Engineer: The target is a RidA family protein from Pseudomonadota: MTMPIPSNPPTVSPPVGAYSHVVQVKAGSDLFYIAGQVGLTPEGVLPASLEEQAEQAFANIARILTAEGMTAANLVKLNLYIVMGHPAATVRAARIKALGADIKAASTLVYVPQLVEPKYLVEVEAVAAR

The starting antibody Fv, numbered sequentially along each chain, is: VH: QVQLVQSGAEVKKPGASVKVSCKASGYTFTSLDTHWVRQAPGQGLEWMGEIQTYFDYNNYNEKFKSRVTMTRDTSTSTVYMELSSLRSEDTAVYYCARDDYADMQYLWGQGTTVTVSS VL: DIQMTQSPSSLSASVGDRVTITCRASQGIGSNLAWYQQKPGKAPKLLIYSADILATGVPSRFSGSGSGTDFTFTISSLQPEDIATYYCQQFSSFPFTFGQGTKLEIK

Predicted structure:
Amino acid sequence: MTMPIPSNPPTVSPPVGAYSHVVQVKAGSDLFYIAGQVGLTPEGVLPASLEEQAEQAFANIARILTAEGMTAANLVKLNLYIVMGHPAATVRAARIKALGADIKAASTLVYVPQLVEPKYLVEVEAVAAR
Amino acid sequence: QVQLVQSGAEVKKPGASVKVSCKASGYTFTSLDTHWVRQAPGQGLEWMGEIQTYFDYNNYNEKFKSRVTMTRDTSTSTVYMELSSLRSEDTAVYYCARDDYADMQYLWGQGTTVTVSS
Amino acid sequence: DIQMTQSPSSLSASVGDRVTITCRASQGIGSNLAWYQQKPGKAPKLLIYSADILATGVPSRFSGSGSGTDFTFTISSLQPEDIATYYCQQFSSFPFTFGQGTKLEIK
Repeated sequence: MTMPIPSNPPTVSPPVGAYSHVVQVKAGSDLFYIAGQVGLTPEGVLPASLEEQAEQAFANIARILTAEGMTAANLVKLNLYIVMGHPAATVRAARIKALGADIKAASTLVYVPQLVEPKYLVEVEAVAAR
Repeated sequence: QVQLVQSGAEVKKPGASVKVSCKASGYTFTSLDTHWVRQAPGQGLEWMGEIQTYFDYNNYNEKFKSRVTMTRDTSTSTVYMELSSLRSEDTAVYYCARDDYADMQYLWGQGTTVTVSS
Repeated sequence: DIQMTQSPSSLSASVGDRVTITCRASQGIGSNLAWYQQKPGKAPKLLIYSADILATGVPSRFSGSGSGTDFTFTISSLQPEDIATYYCQQFSSFPFTFGQGTKLEIK
């Protein structure tokens, strides 16, 4: 079992926070593609606030990692989708609470006009490896 | 190393406009939101708004919405804040801050002093 | 808008003292609160994120706590370089708002 290998090529400006420009997955690793998670609880309840939806979405990622025998250290890539007009800062804070401050995954955050249903304010998809 | 470099100090008369620039170096401009915060002499910090990079979409504090415009030039990695119909109470240091992807950092420009006097 | 009220507005303490600053939000903001340090003539510097998470490179003598409406910022042992004005800021909803600031001096 080999952990993902984060790095920051010196030819690119350094990251300004808790992510890496590149995460290498070595041959022989198991790859896990985690479908987009919205803020639904295990009981199927959607909280109303952005903060609660974001915390739940990242908690769902953490639950999936645990079920596959992994932790946040196994994350390779995160893609974060936030509905326009909502603070990205709230979603990033939720990530730190659920996954920890020392995340080295490669990450993308974009604003979108709407998710598949208007009540969903945030969605998170991921790739992990072990 | 990432830096936010702002345009120089401005002296303006009431009723005029001011346009402050904020240039990012050492990163791809299009990936991050830019916030503008001002500080009047001897006073606290006041959030003016943000420009969301991907959609040319702005979230303005209602206090400034009728007078503020934030724009971008991705070819030069520069964001602009323009404040019109200036009043003496608009005298302040204006800061740009980049809300980066990691959210553990607000990278701040050095500040631009705008003085509005008759 | 969410109003942020800091206490005290100023204080004076000796090197080595424990310093506590409070911040109250006019409505619940969860843990979406940041603490900044600002020295004269300089841009603010982030110290604490999400109420209790230290920013990278910030000394461990700084800490934060709280959720909902009541928040506390603590310097466990005041150092001479900690002379500054300290601000809380909510990032739960637009417009983002700051407390009025707390000016900290060494006596």

Analyst: All structures and binding effects here are predicted from modelled interfaces, not measured.

Engineer: Judge the first candidate, VL N32A in CDR-L1: does predicted binding drop?

Analyst: No, it climbs sharply. VL Asn32 hydrogen-bonds to target Glu51 and rests against it and target Thr90. Alanine keeps only the packing on Glu51, and the binder shifts. VL Asp52 gains a salt bridge to target Lys97, while hydrogen bonds are lost from VH Tyr27, VH Asp33 and VL Tyr49 to target Ser13, Tyr111 and Ala89, respectively. The smaller side chain may let the whole Fv settle into a better fit. This candidate becomes the parent sequence.

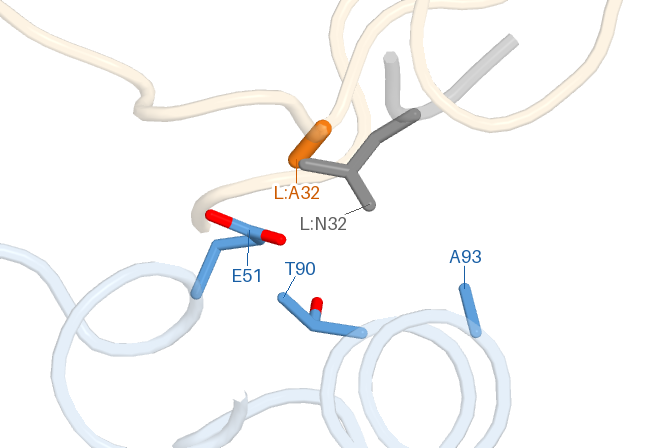
VL N32A beside target Glu51, Thr90 and Ala93, with the old side chain gray, the new one orange and target residues blue. In every panel, a dashed line is a polar contact in that particular model; a bond that most other predictions lack is treated as absent in the text.

Engineer: Does VH Q52Y, in CDR-H2, enhance binding?

Analyst: Yes, it enhances predicted binding. Glutamine and tyrosine both hydrogen-bond to and lie against Tyr111, on a target strand, so the contacts alone don't explain the gain. An aromatic ring may offer a broader, more rigid packing surface. The edit joins the parent sequence.

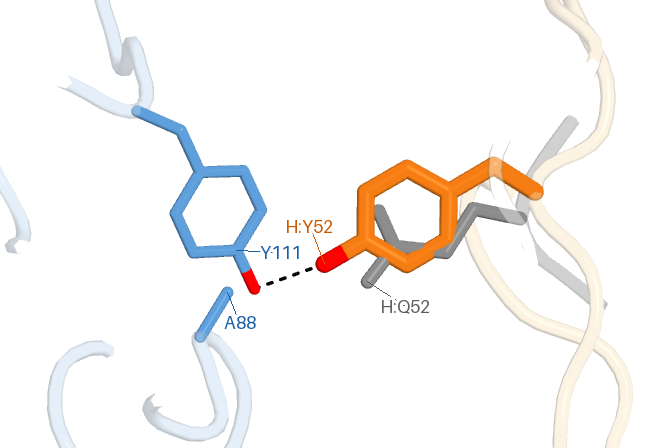
VH Q52Y with target Ala88 and Tyr111.

Engineer: Would VH D33W, in CDR-H1, strengthen the grip?

Analyst: No, it weakens the modelled grip. In the parent sequence, VH Asp33 now forms a salt bridge with Arg92, on a target helix. Tryptophan gives that up and leans on target Tyr111, while VH Tyr52 loses its hydrogen bond and packing there. The bulky ring seems both to sacrifice a charge pair and to displace a useful neighbor. Aspartate stays.

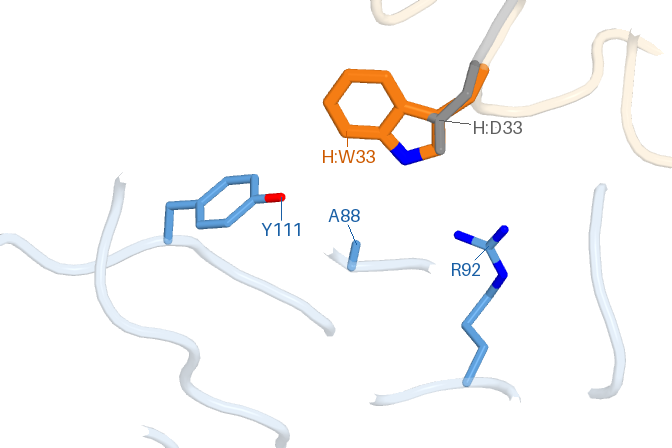
VH D33W with target Ala88, Arg92 and Tyr111.

Engineer: Tag VL G30S, in CDR-L1: better, worse or tie?

Analyst: Worse, by a wide predicted margin. VL Gly30 only grazes target Ser49, Glu51 and Glu52. Serine packs against and hydrogen-bonds to Glu51, and VL Ser31 gains a hydrogen bond there too. But VL Ser31 loses its packing on target Lys97, and VL Ala32 its packing on target Glu51. The added bonds apparently don't repay the disturbance to the loop, so glycine stays.

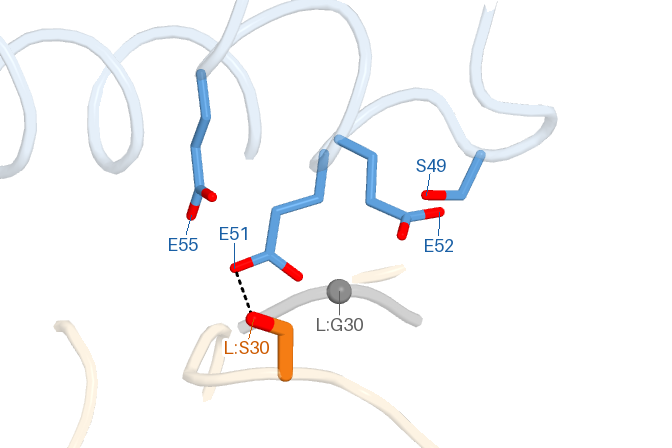
VL G30S with target Ser49, Glu51, Glu52 and Glu55.

Engineer: Judge VL A32K, in the same loop: does binding drop?

Analyst: Yes, predicted binding drops steeply. Alanine sits against target Glu51, whereas the lysine candidate cannot be placed reliably, leaving its contacts unknown. A positive charge might seem suited to glutamate, but the likeliest reading, given that alanine also beats asparagine, is that space is tight. The parent sequence keeps alanine.

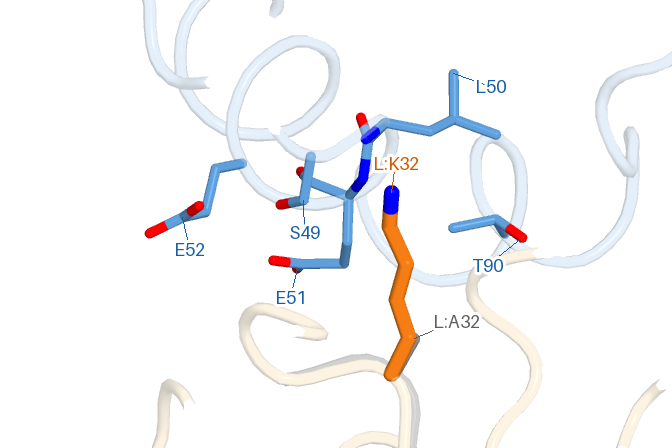
VL A32K laid onto the parent sequence's pose, with target Ser49, Leu50, Glu51, Glu52 and Thr90.

Engineer: Does VH T30M, in CDR-H1, enhance binding?

Analyst: No, computed binding is essentially unaltered. Threonine has no consistent target contact in this parent sequence, and methionine merely brushes target Ser13, probably burying too little surface to matter. The edit is not kept.

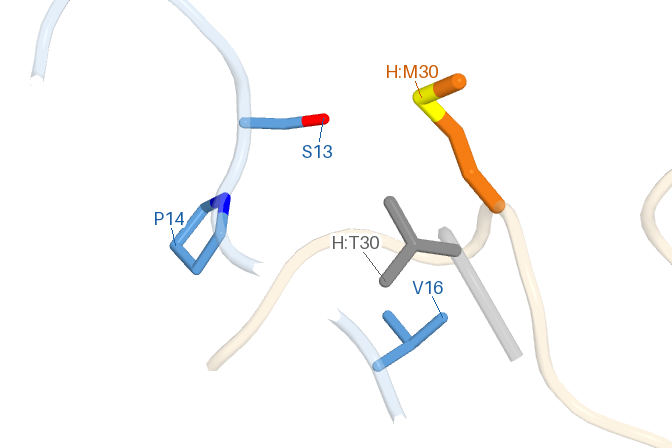
VH T30M with target Ser13, Pro14 and Val16.

Engineer: Would VL G30T tighten the hold on the target?

Analyst: No, the predicted hold is far weaker. Glycine skims target Ser49, Glu51 and Glu52, but threonine yields no dependable pose to compare. Since serine also does badly, CDR-L1 may need glycine's small size or the backbone angles it permits. The parent sequence is unchanged.

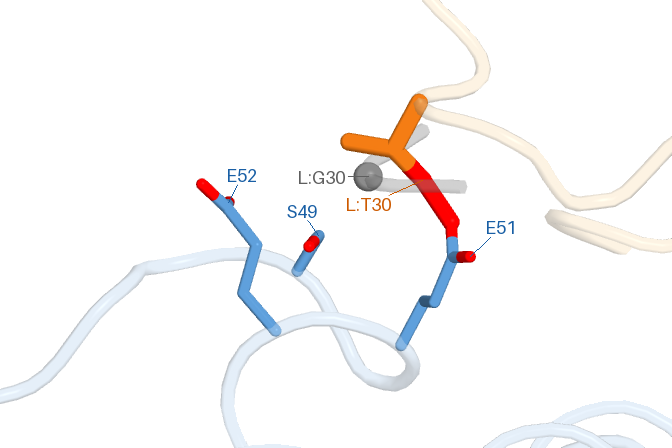
VL G30T with target Ser49, Glu51 and Glu52.

Engineer: Is VL F94Y, in CDR-L3, better, worse or a tie?

Analyst: A predicted tie. Either ring lies along the target loop of Gly85, His86 and Pro87. The added hydroxyl gains no hydrogen bond to the target, suggesting that the ring does the work. Phenylalanine stays.

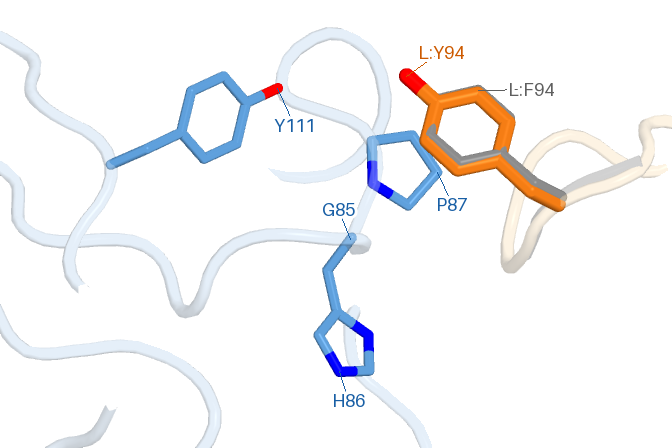
VL F94Y with target Gly85, His86, Pro87 and Tyr111.

Engineer: Judge VH D33E, in CDR-H1: does binding fall?

Analyst: No, it is predicted to rise. Glutamate preserves the salt bridge to target Arg92. Meanwhile VH Leu32 gains packing on that arginine, and VL Phe91 loses its contact with target Ala89. The extra methylene may let the charges pair more comfortably, whereas tryptophan removes the charge altogether. This edit enters the parent sequence.

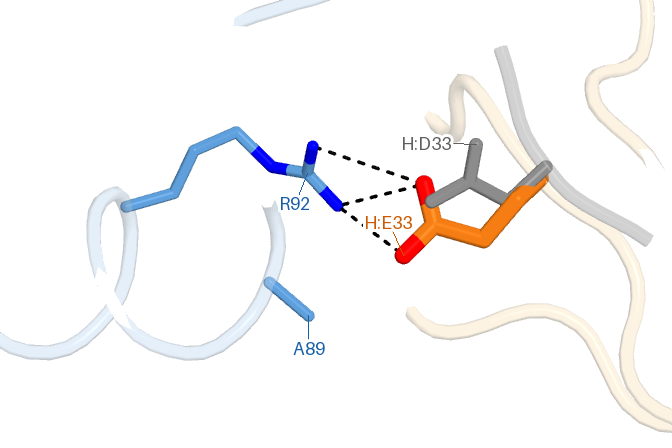
VH D33E with target Ala89 and Arg92.

Engineer: With VH Glu33 in place, does VL G30S enhance binding?

Analyst: No, it greatly reduces expected binding again. Serine presses on target Glu51, which glycine only grazes. VL Ser31 gains hydrogen bonds to target Glu51 and Glu55, and VL Phe91 regains target Ala89. Yet VL Ser31 once more loses its packing on target Lys97. That recurring loss suggests the loop's seating matters more than added bonds. Glycine remains.

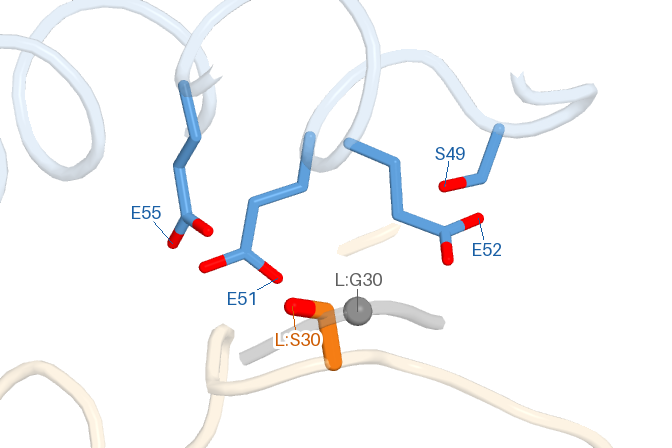
VL G30S with target Ser49, Glu51, Glu52 and Glu55.

Engineer: Would VH D99F, in CDR-H3, strengthen the grip?

Analyst: No, the computed grip weakens. VH Asp99 also forms a salt bridge with target Arg92, while phenylalanine finds no lasting target contact. VH Tyr101 gains a hydrogen bond to that arginine and VL Ile53 meets target Lys97, but these apparently cannot replace the charge pair. The edit is dropped.

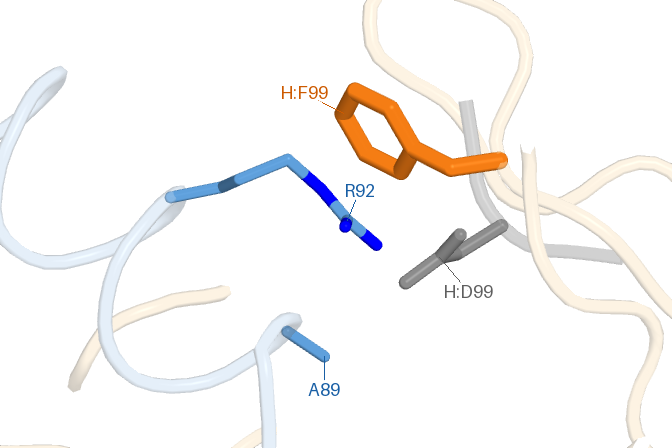
VH D99F with target Ala89 and Arg92.

Engineer: Tag VH D99E: better, worse or tie?

Analyst: Tie, in the predictions. The salt bridge to target Arg92 survives. VH Tyr57 gains a hydrogen bond to the backbone of target Gly85, while VH Leu32 and VL Tyr49 lose their packing on target Arg92 and Ala93, respectively. Charge seems to matter more than length here. The parent sequence retains aspartate.

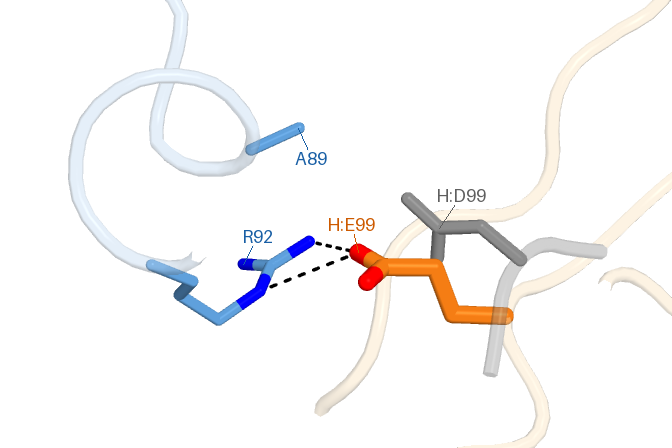
VH D99E with target Ala89 and Arg92.

Engineer: Judge VH Y101L, also in CDR-H3: does binding drop?

Analyst: No, modelled binding holds about steady. Tyrosine rests against target Gly17, Arg92 and Ile96. Leucine keeps only Arg92, and VH Leu32 loses its contact with that arginine. The contacts don't explain why these losses cost so little. Tyrosine stays.

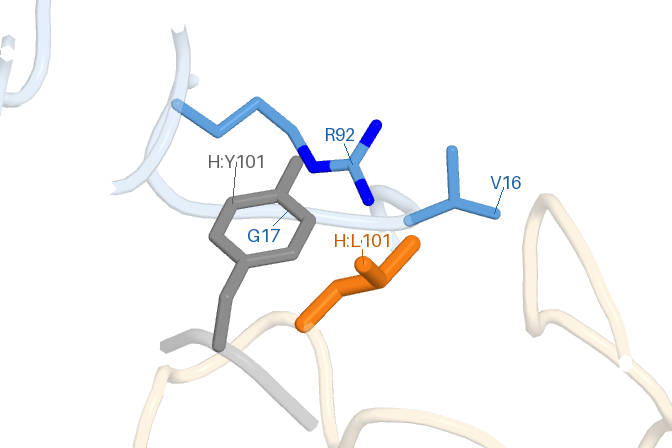
VH Y101L with target Val16, Gly17 and Arg92, the old binder laid onto the new pose.

Engineer: Does VH Y101W enhance binding?

Analyst: No, predicted binding is about the same. Tryptophan covers target Gly17, Arg92 and Ile96, just as tyrosine does. Together with leucine, this suggests a position that tolerates various sizeable hydrophobic side chains. The edit is not carried forward.

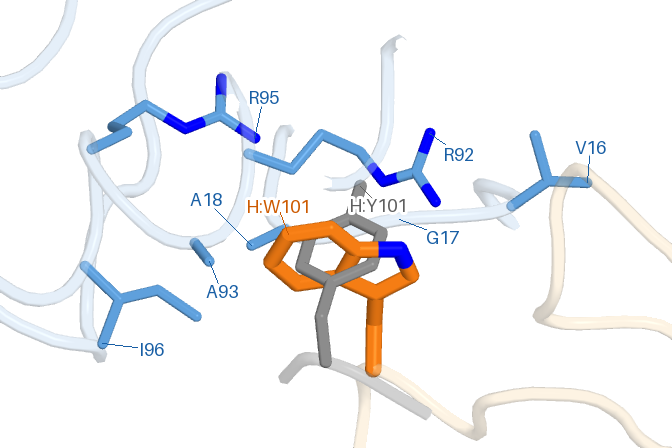
VH Y101W with target Val16, Gly17, Ala18, Arg92, Ala93, Arg95 and Ile96.

Engineer: Which candidate is best overall?

Analyst: The one combining VL N32A, VH Q52Y and VH D33E. It is predicted to bind far better than the starting Fv, with moderate confidence in its modelled interface.

Its sequence is: VH: QVQLVQSGAEVKKPGASVKVSCKASGYTFTSLETHWVRQAPGQGLEWMGEIYTYFDYNNYNEKFKSRVTMTRDTSTSTVYMELSSLRSEDTAVYYCARDDYADMQYLWGQGTTVTVSS VL: DIQMTQSPSSLSASVGDRVTITCRASQGIGSALAWYQQKPGKAPKLLIYSADILATGVPSRFSGSGSGTDFTFTISSLQPEDIATYYCQQFSSFPFTFGQGTKLEIK

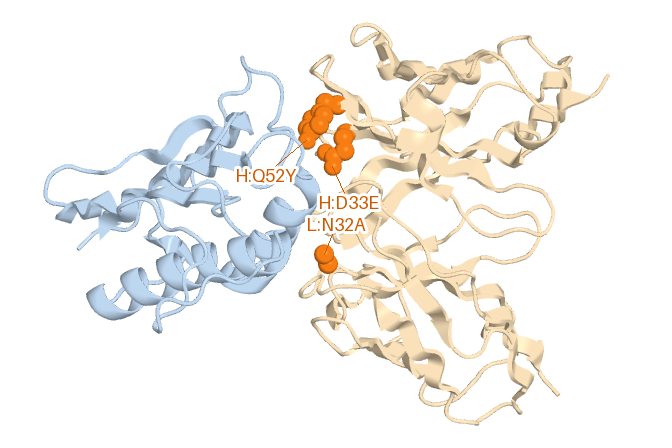
The whole final complex, with the target pale blue, the binder pale orange and the side chains changed by VL N32A, VH Q52Y and VH D33E as orange spheres.

Engineer: What does this target want from a binder?

Analyst: The predictions favor acidic side chains around target Arg92: glutamate at VH 33, and either aspartate or glutamate at VH 99. They favor tyrosine at VH 52 against target Tyr111. Near target Glu51 they prefer a compact CDR-L1, with glycine at VL 30 and alanine at VL 32, in a pose where VL Ser31 and Asp52 reach target Lys97.

Hydrophobic packing fills out the modelled interface. Phenylalanine or tyrosine serves at VL 94 against the target loop around Pro87, and tyrosine, leucine or tryptophan serves at VH 101. VL Phe91 on target Thr90 and Ala93, VL Phe96 on target Pro87 and VH Met104 on target Ile96 also make contact, though no edit tests them.

The predictions argue against replacing the acids at VH 33 or 99 with aromatic rings, and against enlarging VL 30 or 32, even when the larger side chain offers a hydrogen bond or a complementary charge.